User: A phenylalanine sits among the helical residues of a site on my target, a response regulatory domain-containing protein from Nostocales. What does this surface want from a minibinder?

The target sequence is MKYKNLEKAKAIIADNEGNNQLCLTFALEQEGWEVSQVQEGQETIEKVLEWRPDLLILDYHMLELTKVDISQLLPLHGIKPAVLLISSDSDLEKIASCFAIAYYLYKPFDIAEFLKTINSAYENYLNWRRYSQAVCQ

The starting binder is DDDDEEEDEEVRFYFAMLYQIALFLEGQAGDDELKEQLKSIMEKIEEARDDGDVSTEKKYRKFRKLLARMKRVYREIKKQQ

Expert: Every structure and binding outcome here is a prediction drawn from modeled complexes of the two proteins, with nothing measured. Each round is compared with the baseline, the best design so far. That is initially the starting binder, which has no reliable placement on the target.

User: The first round changes E to M at position 10 and F to Y at position 13, in the binder's helix 1. What happens?

Expert: Predicted binding stays about the same, so the baseline stands. Neither version settles into a dependable pose, leaving no contacts to compare.

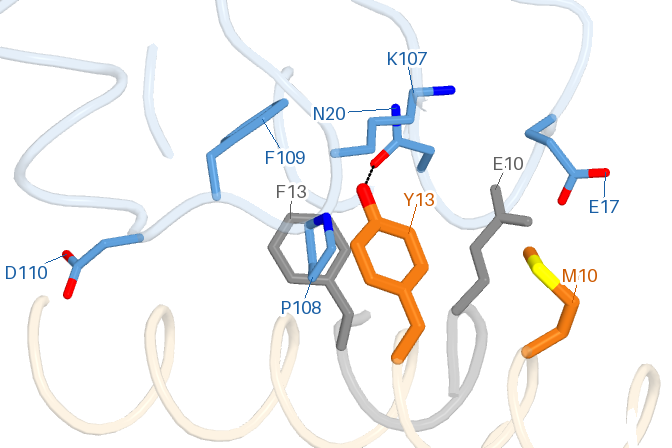
The substitutions at positions 10 and 13 are shown near target E17, N20 and K107, with old side chains gray, new ones orange and target residues blue. These views use one predicted model apiece and draw its polar contacts as dashes; the text counts only contacts that most of the models share.

User: What about K to L at position 71 and Y to D at position 74, in helix 3?

Expert: The pair is predicted to diminish binding and is dropped. The binder's placement remains uncertain, so contacts cannot explain why.

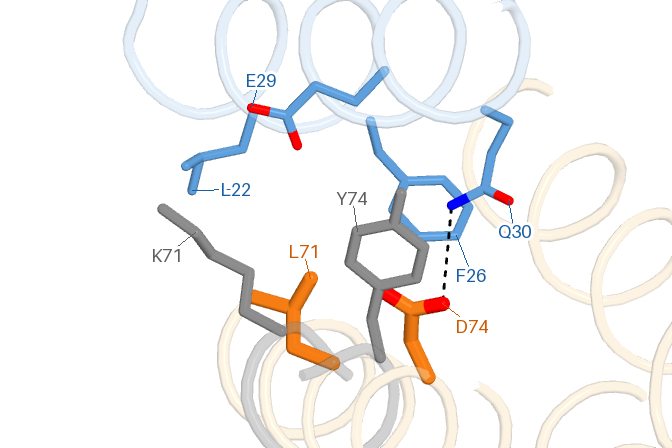
The substitutions at positions 71 and 74 appear with target L22, F26, E29 and Q30.

User: And R to Y at position 64 with M to L at position 70, on the same helix?

Expert: Predicted binding diminishes again, with no trustworthy pose to interpret. Neither substitution is kept.

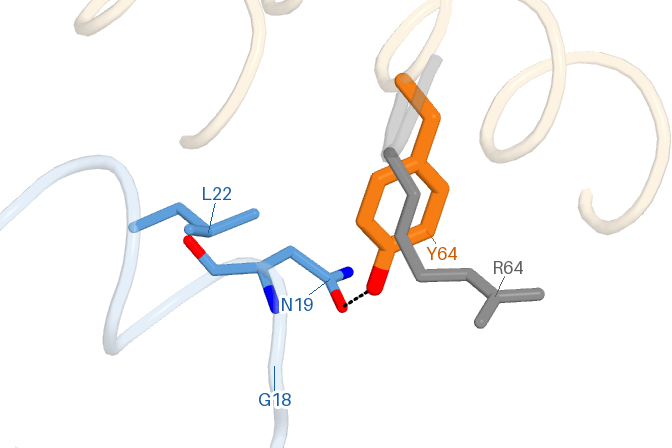
R to Y at position 64 is drawn beside target G18, N19 and L22.

User: How does K to V at position 71 fare alone?

Expert: It is predicted to diminish binding, so K71 stays. Valine generally suits helices poorly, but the cause is unclear without a settled pose.

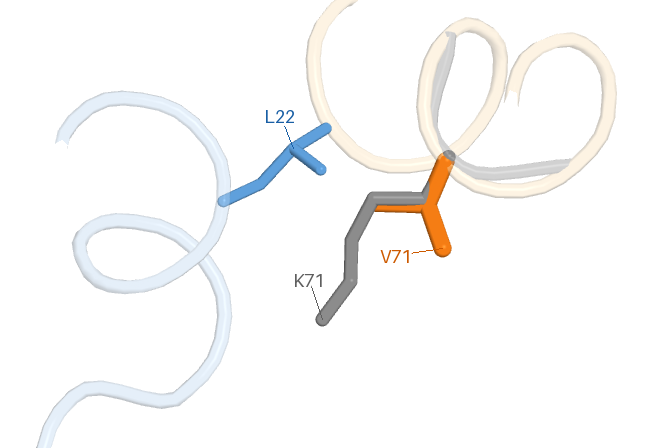
K to V at position 71 appears near target L22, with the old binder overlaid on the new pose.

User: Suppose helix 1 takes E to N at position 6, Q to R at position 20 and L to M at position 25?

Expert: Together they diminish predicted binding and are discarded. There is still no dependable interface to read.

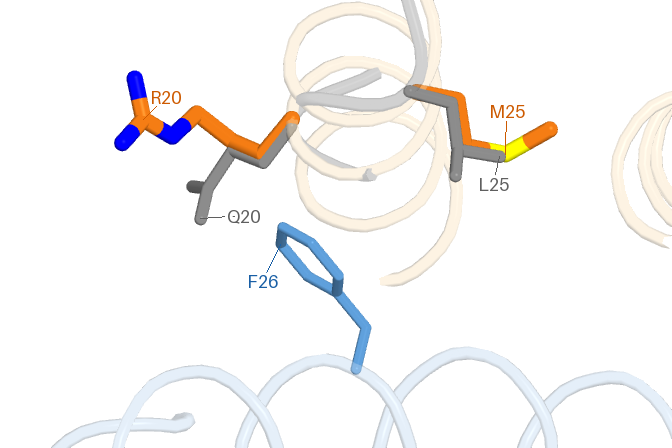
The substitutions at positions 20 and 25 appear with target F26, the old binder laid over the new pose.

User: What about Y to F at position 14, in helix 1, with Y to I at position 74, in helix 3?

Expert: Binding is predicted to diminish, so the baseline keeps both tyrosines. Each substitution removes a hydroxyl, and isoleucine also gives up the aromatic ring, but neither design is placed firmly enough to show what matters.

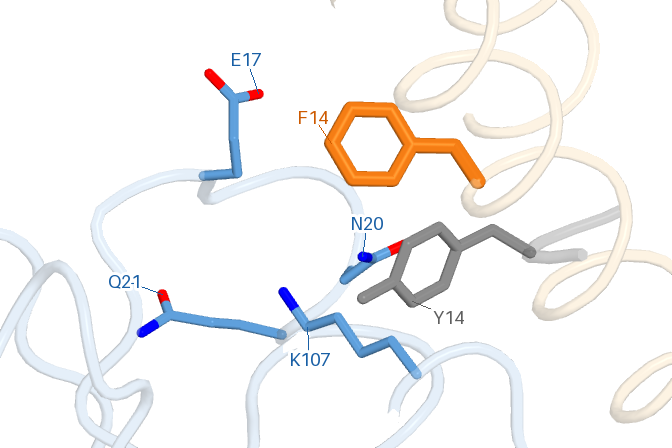
Y to F at position 14 is shown with target E17, N20, Q21 and K107.

User: What does I to L at position 21 do?

Expert: It is predicted to boost binding greatly, and it enters the baseline. The binder now has a credible pose, with L21 on helix 1 nestled against target L22, C23 and F26. Leucine and isoleucine are equally large and both nonpolar, but leucine branches farther from the backbone and favors helices more. Its shape plausibly fits this hydrophobic patch better.

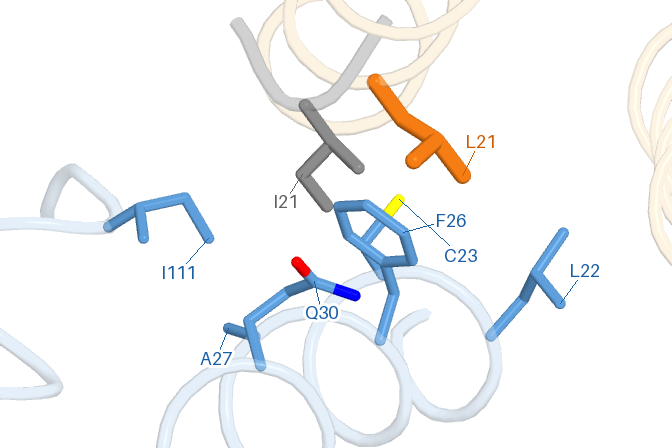
I to L at position 21 is shown among target L22, C23, F26, A27 and I111.

User: How about L to Y at position 18 and K to F at position 78?

Expert: Predicted binding diminishes sharply, and both are rejected. In the baseline, L18 on helix 1 grazes target C23, while K78 on helix 3 forms a salt bridge with target E29. The variant loses its reliable pose altogether. Crowding by tyrosine or loss of the charge pair could be responsible.

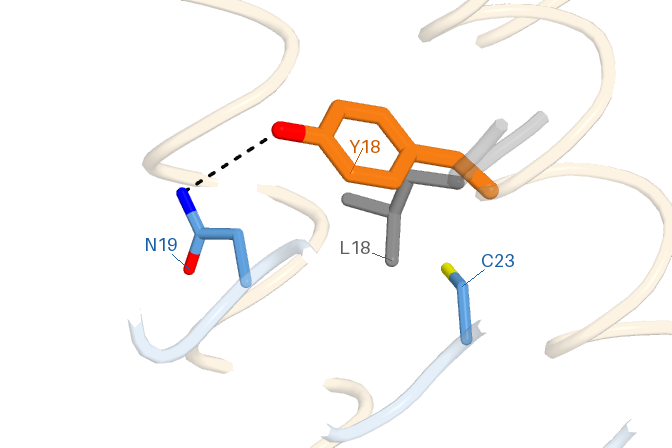
L to Y at position 18 is drawn with target N19 and C23.

User: What follows from Q to R at position 20, F to M at position 24 and K to R at position 78?

Expert: This set is predicted to diminish binding greatly, leaving the baseline unchanged. Position 20 still lies against target I111, but position 24 moves from target F26 to Q30, and R78 fails to keep the salt bridge to target E29. The pose shifts, giving helix 3 new contacts while binder F13 leaves target N20 and K107. No single substitution can be blamed.

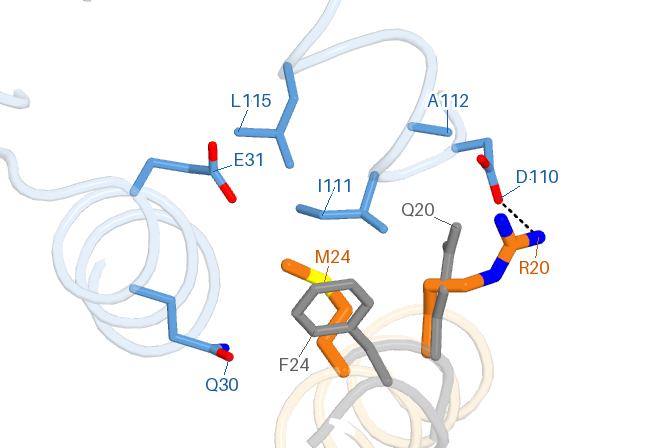
The substitutions at positions 20 and 24 appear near target Q30, E31 and I111, with the old binder superimposed on the new pose.

User: And Y to A at position 14 with Y to F at position 74?

Expert: A large boost in binding is predicted, and both carry forward. Binder Y14 lies against target N19 and N20 and hydrogen-bonds to K107, whereas A14 only brushes N20. Position 74, shedding its hydroxyl, keeps target F26 and trades L22 for Q30. As the pose shifts, binder L18 settles onto target C23, and binder E10 hydrogen-bonds to target N20. Less bulk may allow better seating, though the two substitutions' effects cannot be separated.

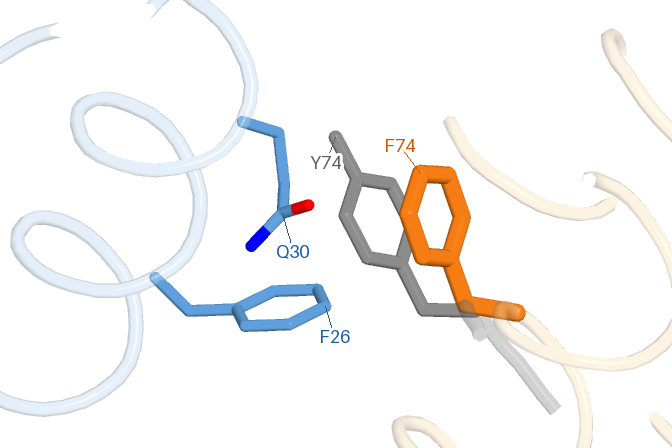
Y to F at position 74 is shown with target F26 and Q30, the old binder overlaid on the new pose.

User: What happens with K to R at position 71?

Expert: It is predicted to diminish binding steeply and is not kept. Arginine retains lysine's contact with target F26 and adds a salt bridge to E29. Elsewhere, binder M17 trades target F109 for I111, and binder F24 loses target L115. These mixed changes do not clearly explain the drop, but an added salt bridge evidently guarantees nothing.

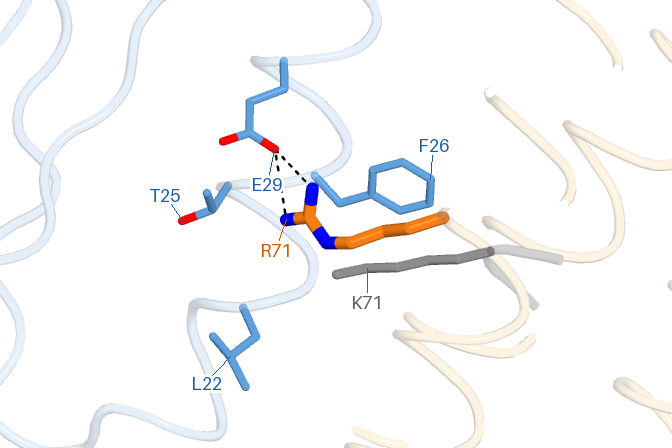
K to R at position 71 appears beside target L22, T25, F26 and E29.

User: How do M to G at position 17 and Y to N at position 60 fare?

Expert: They greatly diminish predicted binding, so the baseline holds. Binder M17 rests against target C23, P108 and F109, while glycine scarcely reaches C23. On helix 3, Y60's packing against target E17 and N19 gives way to a hydrogen bond with N19. Lost packing is a likely cost, and glycine may also loosen helix 1.

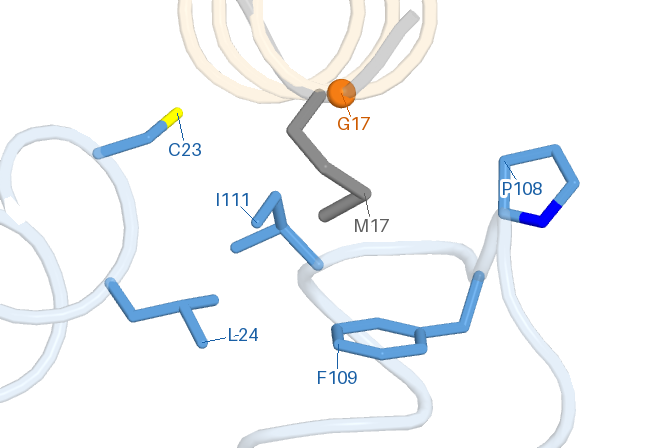
M to G at position 17 is drawn among target C23, L24, P108, F109 and I111.

User: What about M to K at position 17, alone?

Expert: Binding is predicted to diminish severely, and M17 stays. The binder adopts a different pose, with lysine against target L22 instead of C23, P108 and F109. Together with the glycine round, this suggests the position needs both reach and nonpolar character.

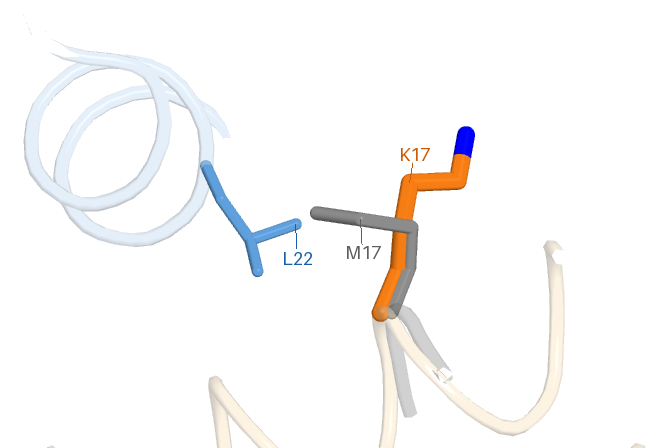
M to K at position 17 appears near target L22, with the old binder laid over the new pose.

User: And K to E at position 71?

Expert: The charge reversal is predicted to diminish binding greatly and is dropped. Glutamate still touches target F26, but binder F24 loses target I111 and A112, despite new contacts elsewhere. Repulsion from target E29 is conceivable, yet charge cannot be the whole story, since arginine alone also fares poorly.

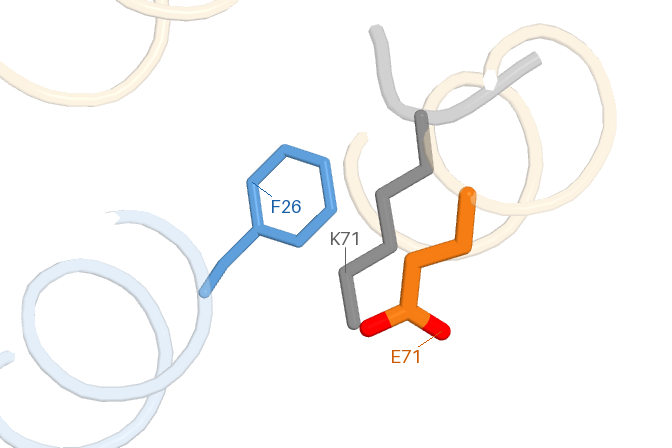
K to E at position 71 is shown beside target F26.

User: What comes of E to K at position 10, F to R at position 24 and K to R at position 71?

Expert: The combination is predicted to boost binding and becomes the baseline. Binder E10 sits near the like-charged target D15 and hydrogen-bonds to N20, whereas K10 forms a salt bridge with target E17. Position 24 exchanges packing against target I111, A112 and L115 for a salt bridge with E31. Binder R71 keeps target F26 and pairs with E29, while binder M17 leaves target F109 and gains N20, L24 and I111. Matching the target's acidic residues probably helps, but R71 alone is unfavorable, so the credit belongs to the set.

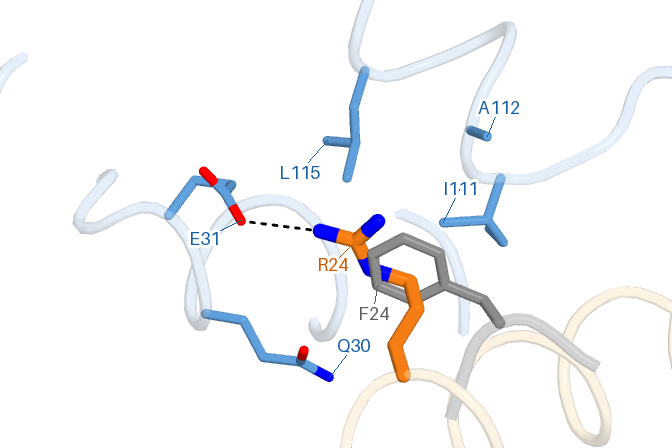
F to R at position 24 is drawn with target Q30, E31, I111, A112 and L115.

User: How about F to E at position 13, R to F at position 24 and R to Y at position 71?

Expert: Predicted binding diminishes sharply, and none is kept. Binder F13 lies across target N20, K107, P108 and F109, while E13 offers only a salt bridge to K107. Binder F24 regains target I111, A112 and L115, and Y71 keeps target F26, but the bridges to target E17, E29 and E31 vanish. Losing these and the aromatic packing at position 13 plausibly outweighs the gains.

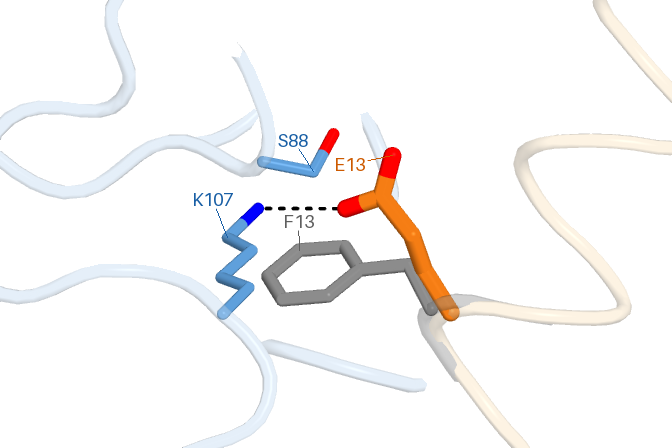
F to E at position 13 appears with target S88 and K107, the old binder superimposed on the new pose.

User: Which design is best overall?

Expert: It is the baseline carrying K10, A14, L21, R24, R71 and F74. It has a confidently modeled interface and is predicted to bind far better than the starting binder.

Its sequence is DDDDEEEDEKVRFAFAMLYQLALRLEGQAGDDELKEQLKSIMEKIEEARDDGDVSTEKKYRKFRKLLARMRRVFREIKKQQ

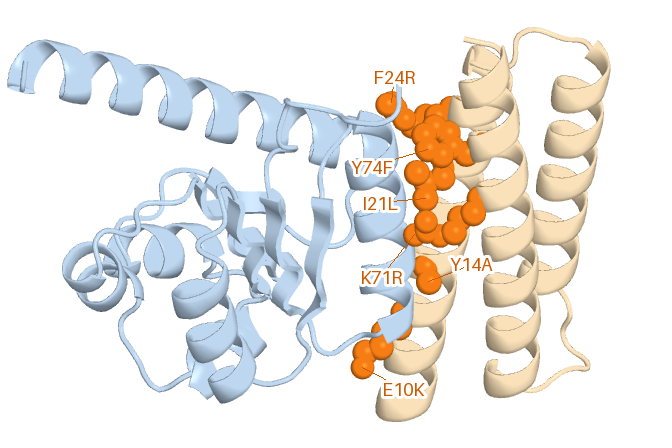
The final complex shows the target in pale blue and the binder in pale orange, with side chains that differ from the start as orange spheres.

User: So what does this target want from a binder?

Expert: The predictions favor a nonpolar center built from helices 1 and 3. Binder L21, L25, L67, M70 and F74 gather around target F26, while binder M17, L18, L21 and F63 cover target C23. Leucine at position 21 and methionine at position 17 have the clearest support from single substitutions. An aromatic residue at position 13 covers the target loop from K107 to F109, and a small residue at position 14 is favored together with phenylalanine at position 74.

Around that center, the models favor polar partners. Binder Q20 hydrogen-bonds to the backbone of target I111, and binder R64 to the target's N19. Positive side chains at positions 10, 24 and 71, introduced together, meet target E17, E31 and E29, respectively.

The predictions argue against lysine at position 17 and against changing position 71 alone to valine, glutamate or arginine. Less directly, the combined rounds caution against glycine at position 17, tyrosine at position 18 and glutamate at position 13.